# Mutations in a minibinder against endoribonuclease L-PSP

The target is endoribonuclease L-PSP from Desulfovibrionaceae.

Target sequence: MEFINSPECSEVIGPYSHCVKAGNTYYICGQVPFHPVSGQVVGATIKEQAFQTLFNLKLVLDAAGLDITDIAKTTVFLTSMDDFNDFNEVYAEFMGDHRPARLCLGASEIAHGCLLEMDAVAYKE

Starting binder sequence: RNYTEFNGYRLIKAVVFDSEKDARAYVRKQEEEILRNIDELQMLLLEENPDGTFTVFTFQKIQ

The two are predicted to dock like this:
């Protein structure tokens, strides 16, 4: 297995990597709306937090040599399902025409008061 | 704060607003454009200044 980290993404503080490559499958850690420059959670609304979270996902994809179209599966947690449509609008713009499998659930709490967290699994031959 | 270059990013633009509402409207509009050009790897940061105004910084990832 290969362990991949992005120095321009949120700092890894704990026993995990940004991405783990196992064969042709890439497991990407949970992304939250931490800003790589400020080191803090940014965004007052779900749309702003979704933007930063998806940007952080893009940084990890780039560090792993992946494109957005290599994403096979996403898993999304929202602290309120009332935010789903607003989240989905930003997510759809990020994905363009790409349609990975997706799980999206409500969670009672996410670290640091974040409104969302999401991870991804990618595949590239 | 001095954001000229930090942690692999370069500051490329800063815009100041008198109100938080206007700053956040600008952020939302800019985020839509950034998403359409996601491979350019730009991101924003909104901060309140000591005088009560708001600055939106635009950062470019150093390639």

Every structure here, and every judgment of whether a mutation strengthens, weakens or preserves binding, is computed rather than measured.

Trial 1. The Phe6Val variant is predicted to be a better binder than the starting design, and it becomes the incumbent, the design on which further mutations are made. Binder position 6 lies in a loop, and both the old ring and the new valine rest against target Val37. Since the partner is unchanged, the gain may come from having less bulk to accommodate.

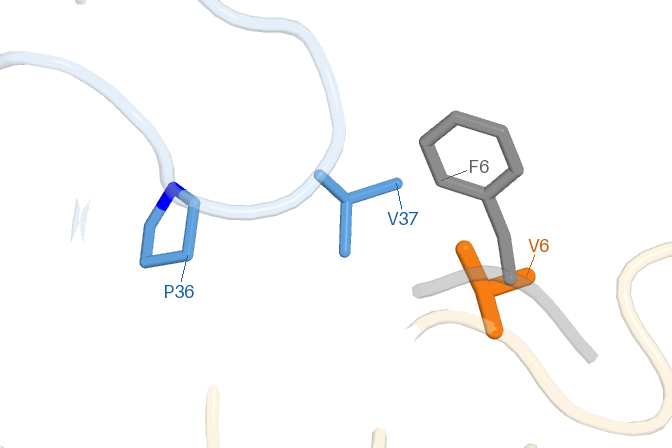
Phe6Val beside target Pro36 and Val37, with the old side chain in gray, the new one in orange and target residues in blue. Dashes in these pictures mark polar contacts in a single prediction; the text follows the consensus of the predictions, so the two can differ.

Trial 2. As a result of Arg24Pro + Ile34Arg, much predicted affinity is lost, and the incumbent stays. In the binder's first helix, Arg24 only grazes target Ala44 and Glu48, while Ile34 lies against target Phe51. The variant cannot be placed reliably on the target. Proline may distort the helix, and arginine may suit a nonpolar contact poorly, but their effects cannot be separated.

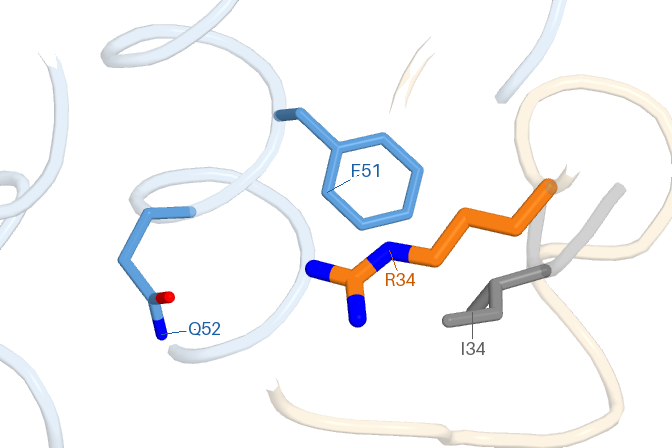
Ile34Arg shown with target Phe51 and Gln52.

Trial 3. Relative to the incumbent, Glu31Gly + Arg36Glu is expected to bind far worse, so the pair is dropped. In the incumbent's first helix, Glu31 leans on target Phe51 and Arg36 just reaches target Glu93. The variant's binding geometry is uncertain. Glycine removes a side chain and tends to loosen helices, while glutamate could repel target Glu93, so either or both may be responsible.

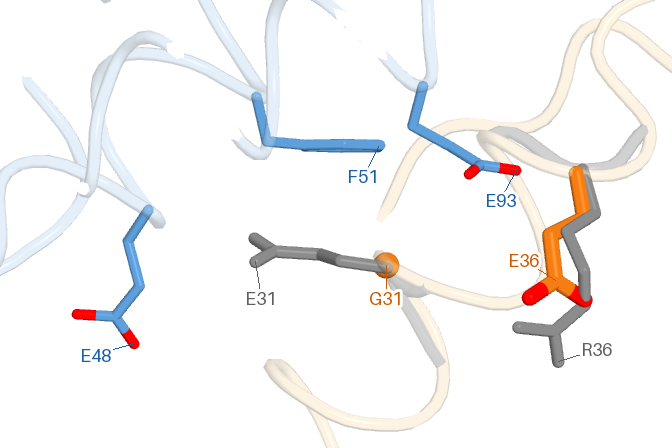
Glu31Gly + Arg36Glu laid onto the earlier design's pose, with target Glu48, Phe51 and Glu93.

Trial 4. With Arg28Asp, the modelled association improves greatly, and the mutation is carried forward. Binder Arg28, in the first helix, rests on target Glu48, and aspartate puts a negative charge near that same acid. This would ordinarily be unfavorable, so the local contact does not explain the result. Elsewhere, binder Tyr9 gains contact with target Pro36 and Phe55, and binder Arg36 with target Glu93, while binder Leu41 leaves target Lys58. The benefit may lie in this wider resettling.

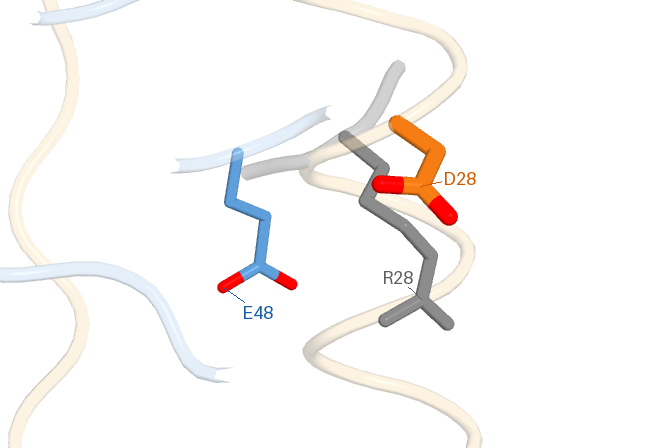
Arg28Asp shown with target Glu48.

Trial 5. The computed verdict on Val6Ser is essentially unchanged binding, and valine stays. Serine in this loop only brushes target Val37. Binder Met43 also loses its contact with that residue, while binder Phe59 gains one with target His35. That serine does about as well as valine suggests that small size matters more at position 6 than hydrophobic contact.

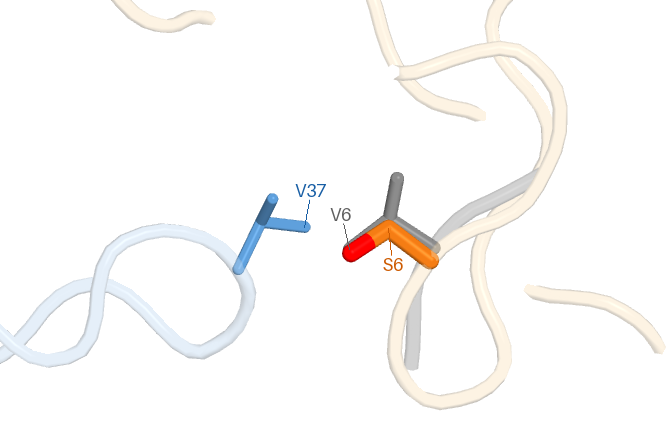
Val6Ser shown with target Val37.

Trial 6. If Asp39Lys is made, binding is predicted to be much poorer, so aspartate is kept. From a binder loop, Asp39 forms a salt bridge with target Lys58, whereas lysine finds no stable partner. Binder Leu41 regains contact with target Lys58, evidently without compensating. The likely cost is the exchange of an attractive charge pair for like charges.

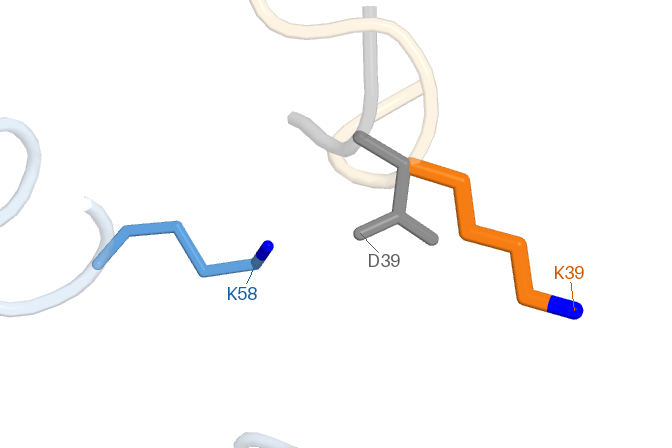
Asp39Lys shown with target Lys58.

Trial 7. In the prediction, the Ile34Phe variant looks like a far worse binder than the incumbent and is set aside. Either side chain at this helix position touches target Phe51, but the surroundings shift. Binder Tyr9 trades target Val37 for Glu8 and Leu59, and binder Ile38 reaches target Ile68. Binder Arg36 leaves target Glu93, and binder Asp39 loses its salt bridge to target Lys58. The larger ring may push the binder out of its preferred seat.

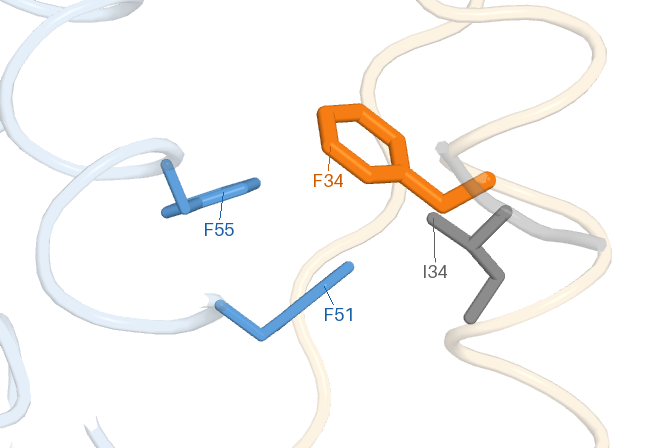
Ile34Phe shown with target Phe51 and Phe55.

Trial 8. As a result of Lys61Leu, computed affinity falls sharply, and the incumbent stands. Lys61, on the binder's third strand, lies against target Glu8 and Leu59 and forms a salt bridge with the glutamate. No dependable arrangement emerges for the variant. Leucine can mimic the hydrocarbon stem of lysine but lacks its reach and charge, which plausibly accounts for the loss.

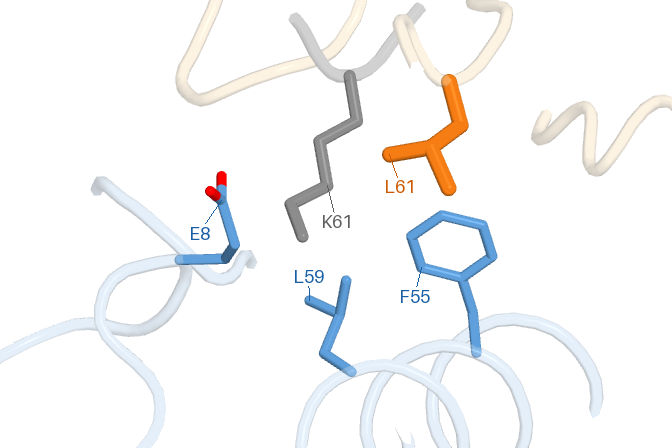
Lys61Leu shown with target Glu8, Phe55 and Leu59.

Trial 9. Relative to the incumbent, Glu32Lys is predicted to bind better, and it joins Phe6Val and Arg28Asp. Glu32, in the binder's first helix, sits near the like charge of target Glu89, and lysine turns that encounter into a salt bridge. It also comes near target Lys47, but the attraction appears to outweigh this repulsion. Binder Asp28 is no longer close to target Glu48, which may help too.

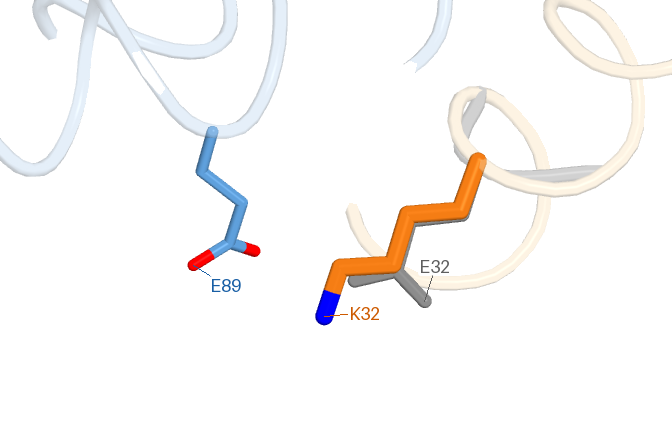
Glu32Lys shown with target Glu89.

Trial 10. With Leu44Tyr, the modelled association deteriorates severely, so leucine remains. This position on the binder's second strand keeps its backbone hydrogen bond to target His35, and tyrosine adds contact with target Phe51. However, binder Lys32 moves away from target Lys47 and loses its bridge to target Glu89, and binder Arg36 stops resting on target Glu93. Making room for the ring may displace the helix, so an added contact need not be a gain.

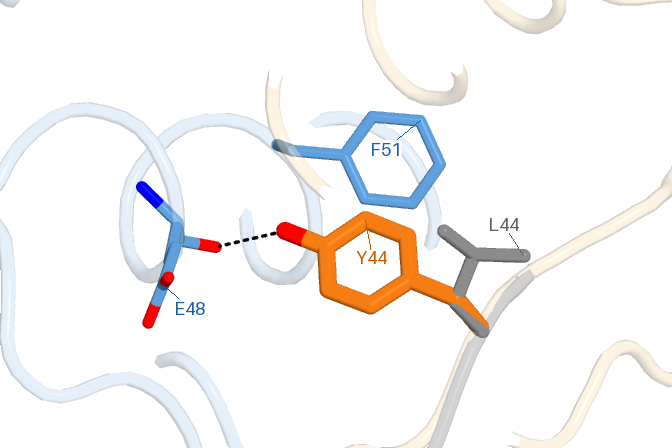
Leu44Tyr shown with target Glu48 and Phe51.

Trial 11. The predicted verdict on Leu35Val + Phe59Met is greatly reduced binding, and neither mutation is kept. Leu35, in the binder's first helix, nestles among target Phe51, Val90, Glu93 and Phe94, while Phe59, on its third strand, meets target Val37. The variant's placement is too uncertain to read contacts from. Shortening the leucine and removing the ring could each weaken nonpolar packing.

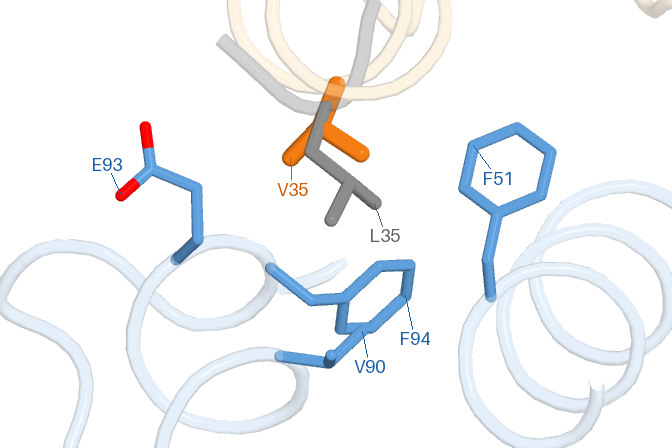
Leu35Val shown with target Phe51, Val90, Glu93 and Phe94.

Trial 12. If Met43Phe is made, binding is expected to be far poorer, and methionine stays. From the binder's second strand, both side chains touch target His35, Pro36, Val37, Phe51 and Phe55. With phenylalanine, though, binder Tyr9 loses target Val37 and binder Leu45 loses target Ser38. Flexible methionine probably fits this enclosed site in a way that a rigid ring cannot without disturbing its neighbors.

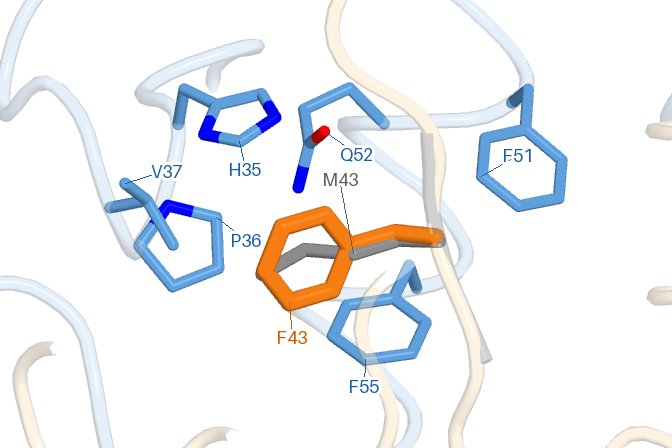
Met43Phe shown with target His35, Pro36, Val37, Phe51, Gln52 and Phe55.

Trial 13. The Leu35Val + Arg36Ser variant is modelled as a worse binder than the incumbent and is not retained. Binder Val35 still meets target Phe51, Glu93 and Phe94 but falls short of Val90. Binder Ser36 hardly reaches target Glu93, with which the incumbent's arginine forms a salt bridge, and binder Ile38 gains target Phe55. Either helix mutation could explain the decline. The milder loss than in trial 11 hints that Phe59Met contributes there.

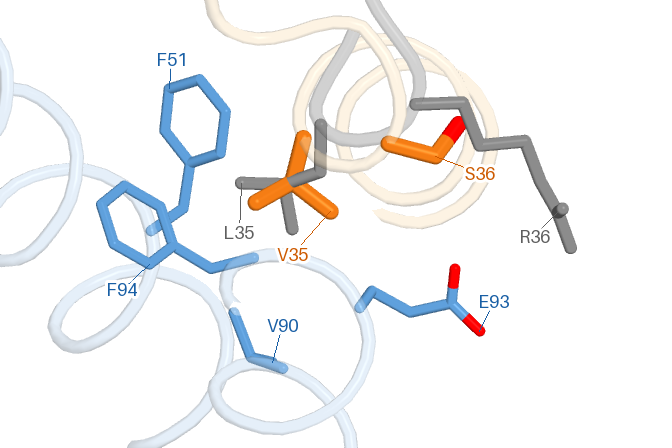
Leu35Val + Arg36Ser shown with target Phe51, Val90, Glu93 and Phe94.

Trial 14. As a result of Arg36Asn, predicted affinity is lost, and arginine is kept. Asparagine offers target Glu93 a hydrogen bond in place of packing and a salt bridge. Binder Lys32 also parts from target Glu89 and Lys47, and binder Asp28 again approaches target Glu48. A short neutral side chain seems a poor substitute for a long positive one, so losing arginine may explain some of trial 13 as well.

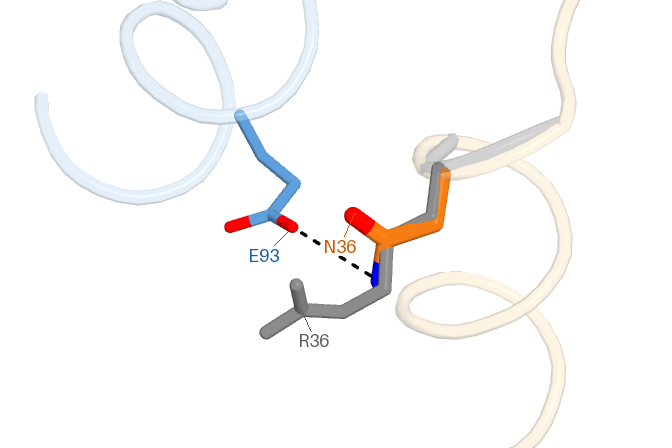
Arg36Asn shown with target Glu93.

Trial 15. Relative to the incumbent, Ile38Arg + Lys61Ile is computed to bind far worse, and both are discarded. Binder Ile38, in a loop, sits against target Lys58 and Phe94, while binder Lys61 pairs with target Glu8. The variant yields no trustworthy complex. Arginine would bring positive charge near the target's lysine, and isoleucine cannot form the salt bridge. Since replacing Lys61 alone is very costly in trial 8, the effect of Ile38Arg remains unclear.

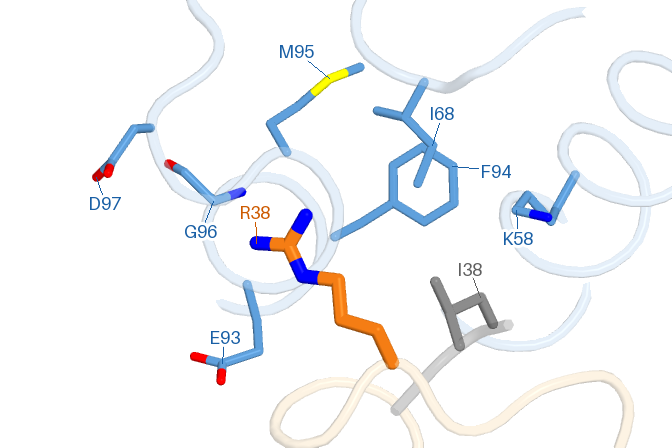
Ile38Arg shown with target Lys58, Ile68, Glu93 and Phe94.

Trial 16. With Asn7Val + Glu31Ile, the predicted association improves, and this variant becomes the incumbent. In the binder's loop, Asn7 hydrogen-bonds to the backbone of target Pro36, whereas valine only skims target Val37. In its helix, Ile31 keeps the contact with target Phe51 and adds Val90. Binder Leu44 replaces Met43 against target Phe51, and binder Tyr9 leaves target Pro36. Binder Lys32 moves away from target Lys47, while binder Asp28 nears target Glu48. Matching a nonpolar side chain to a nonpolar patch is a plausible source of the gain, but neither mutation is tested alone.

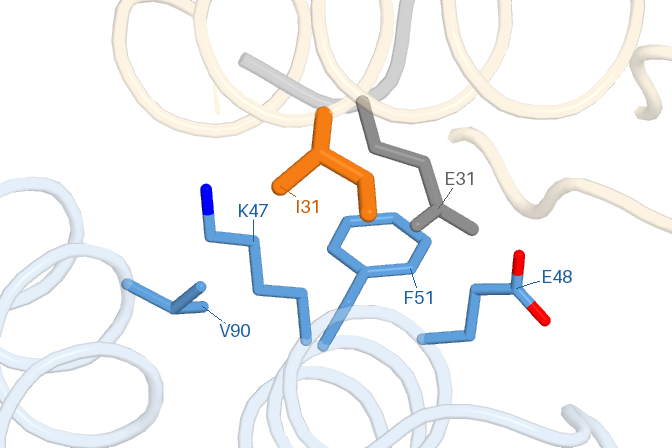
Glu31Ile shown with target Lys47, Glu48, Phe51 and Val90.

The best design overall carries Phe6Val + Asn7Val + Arg28Asp + Glu31Ile + Glu32Lys. It is predicted to bind far better than the starting design, and its interface is modelled with confidence.

Final binder sequence: RNYTEVVGYRLIKAVVFDSEKDARAYVDKQIKEILRNIDELQMLLLEENPDGTFTVFTFQKIQ

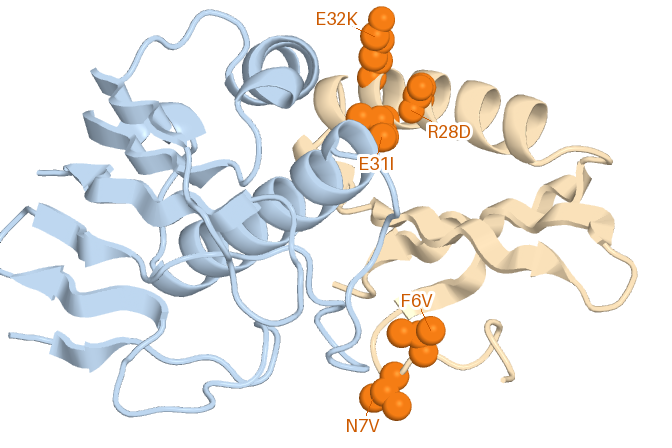
The whole final complex, with the target in pale blue, the binder in pale orange and the side chains that differ from the start as orange spheres.

For this target, the predictions favor a closely fitted nonpolar center. Binder Ile31, Ile34, Leu35 and Leu44 gather around target Phe51, with Leu35 also reaching target Val90 and Phe94. Binder Tyr9, Leu41 and Met43 cover target Phe55. Aliphatic or flexible side chains suit binder positions 34, 43 and 44, where each aromatic replacement tried fares much worse.

Around that center, they favor complementary charges: binder Lys32 with target Glu89, binder Arg36 with target Glu93, binder Asp39 with target Lys58, and binder Lys61 with target Glu8. Binder Arg24 also pairs with target Glu48, though its contribution is not isolated. Position 28 is the exception, preferring aspartate to arginine despite the nearby acid, and position 6 does best with a small side chain. The changes to avoid are those that add bulk to the center or neutralize or reverse the paired charges. On the weaker evidence of combined mutations, the predictions also discourage shortening binder Leu35, replacing binder Phe59, and putting proline or glycine in the first helix.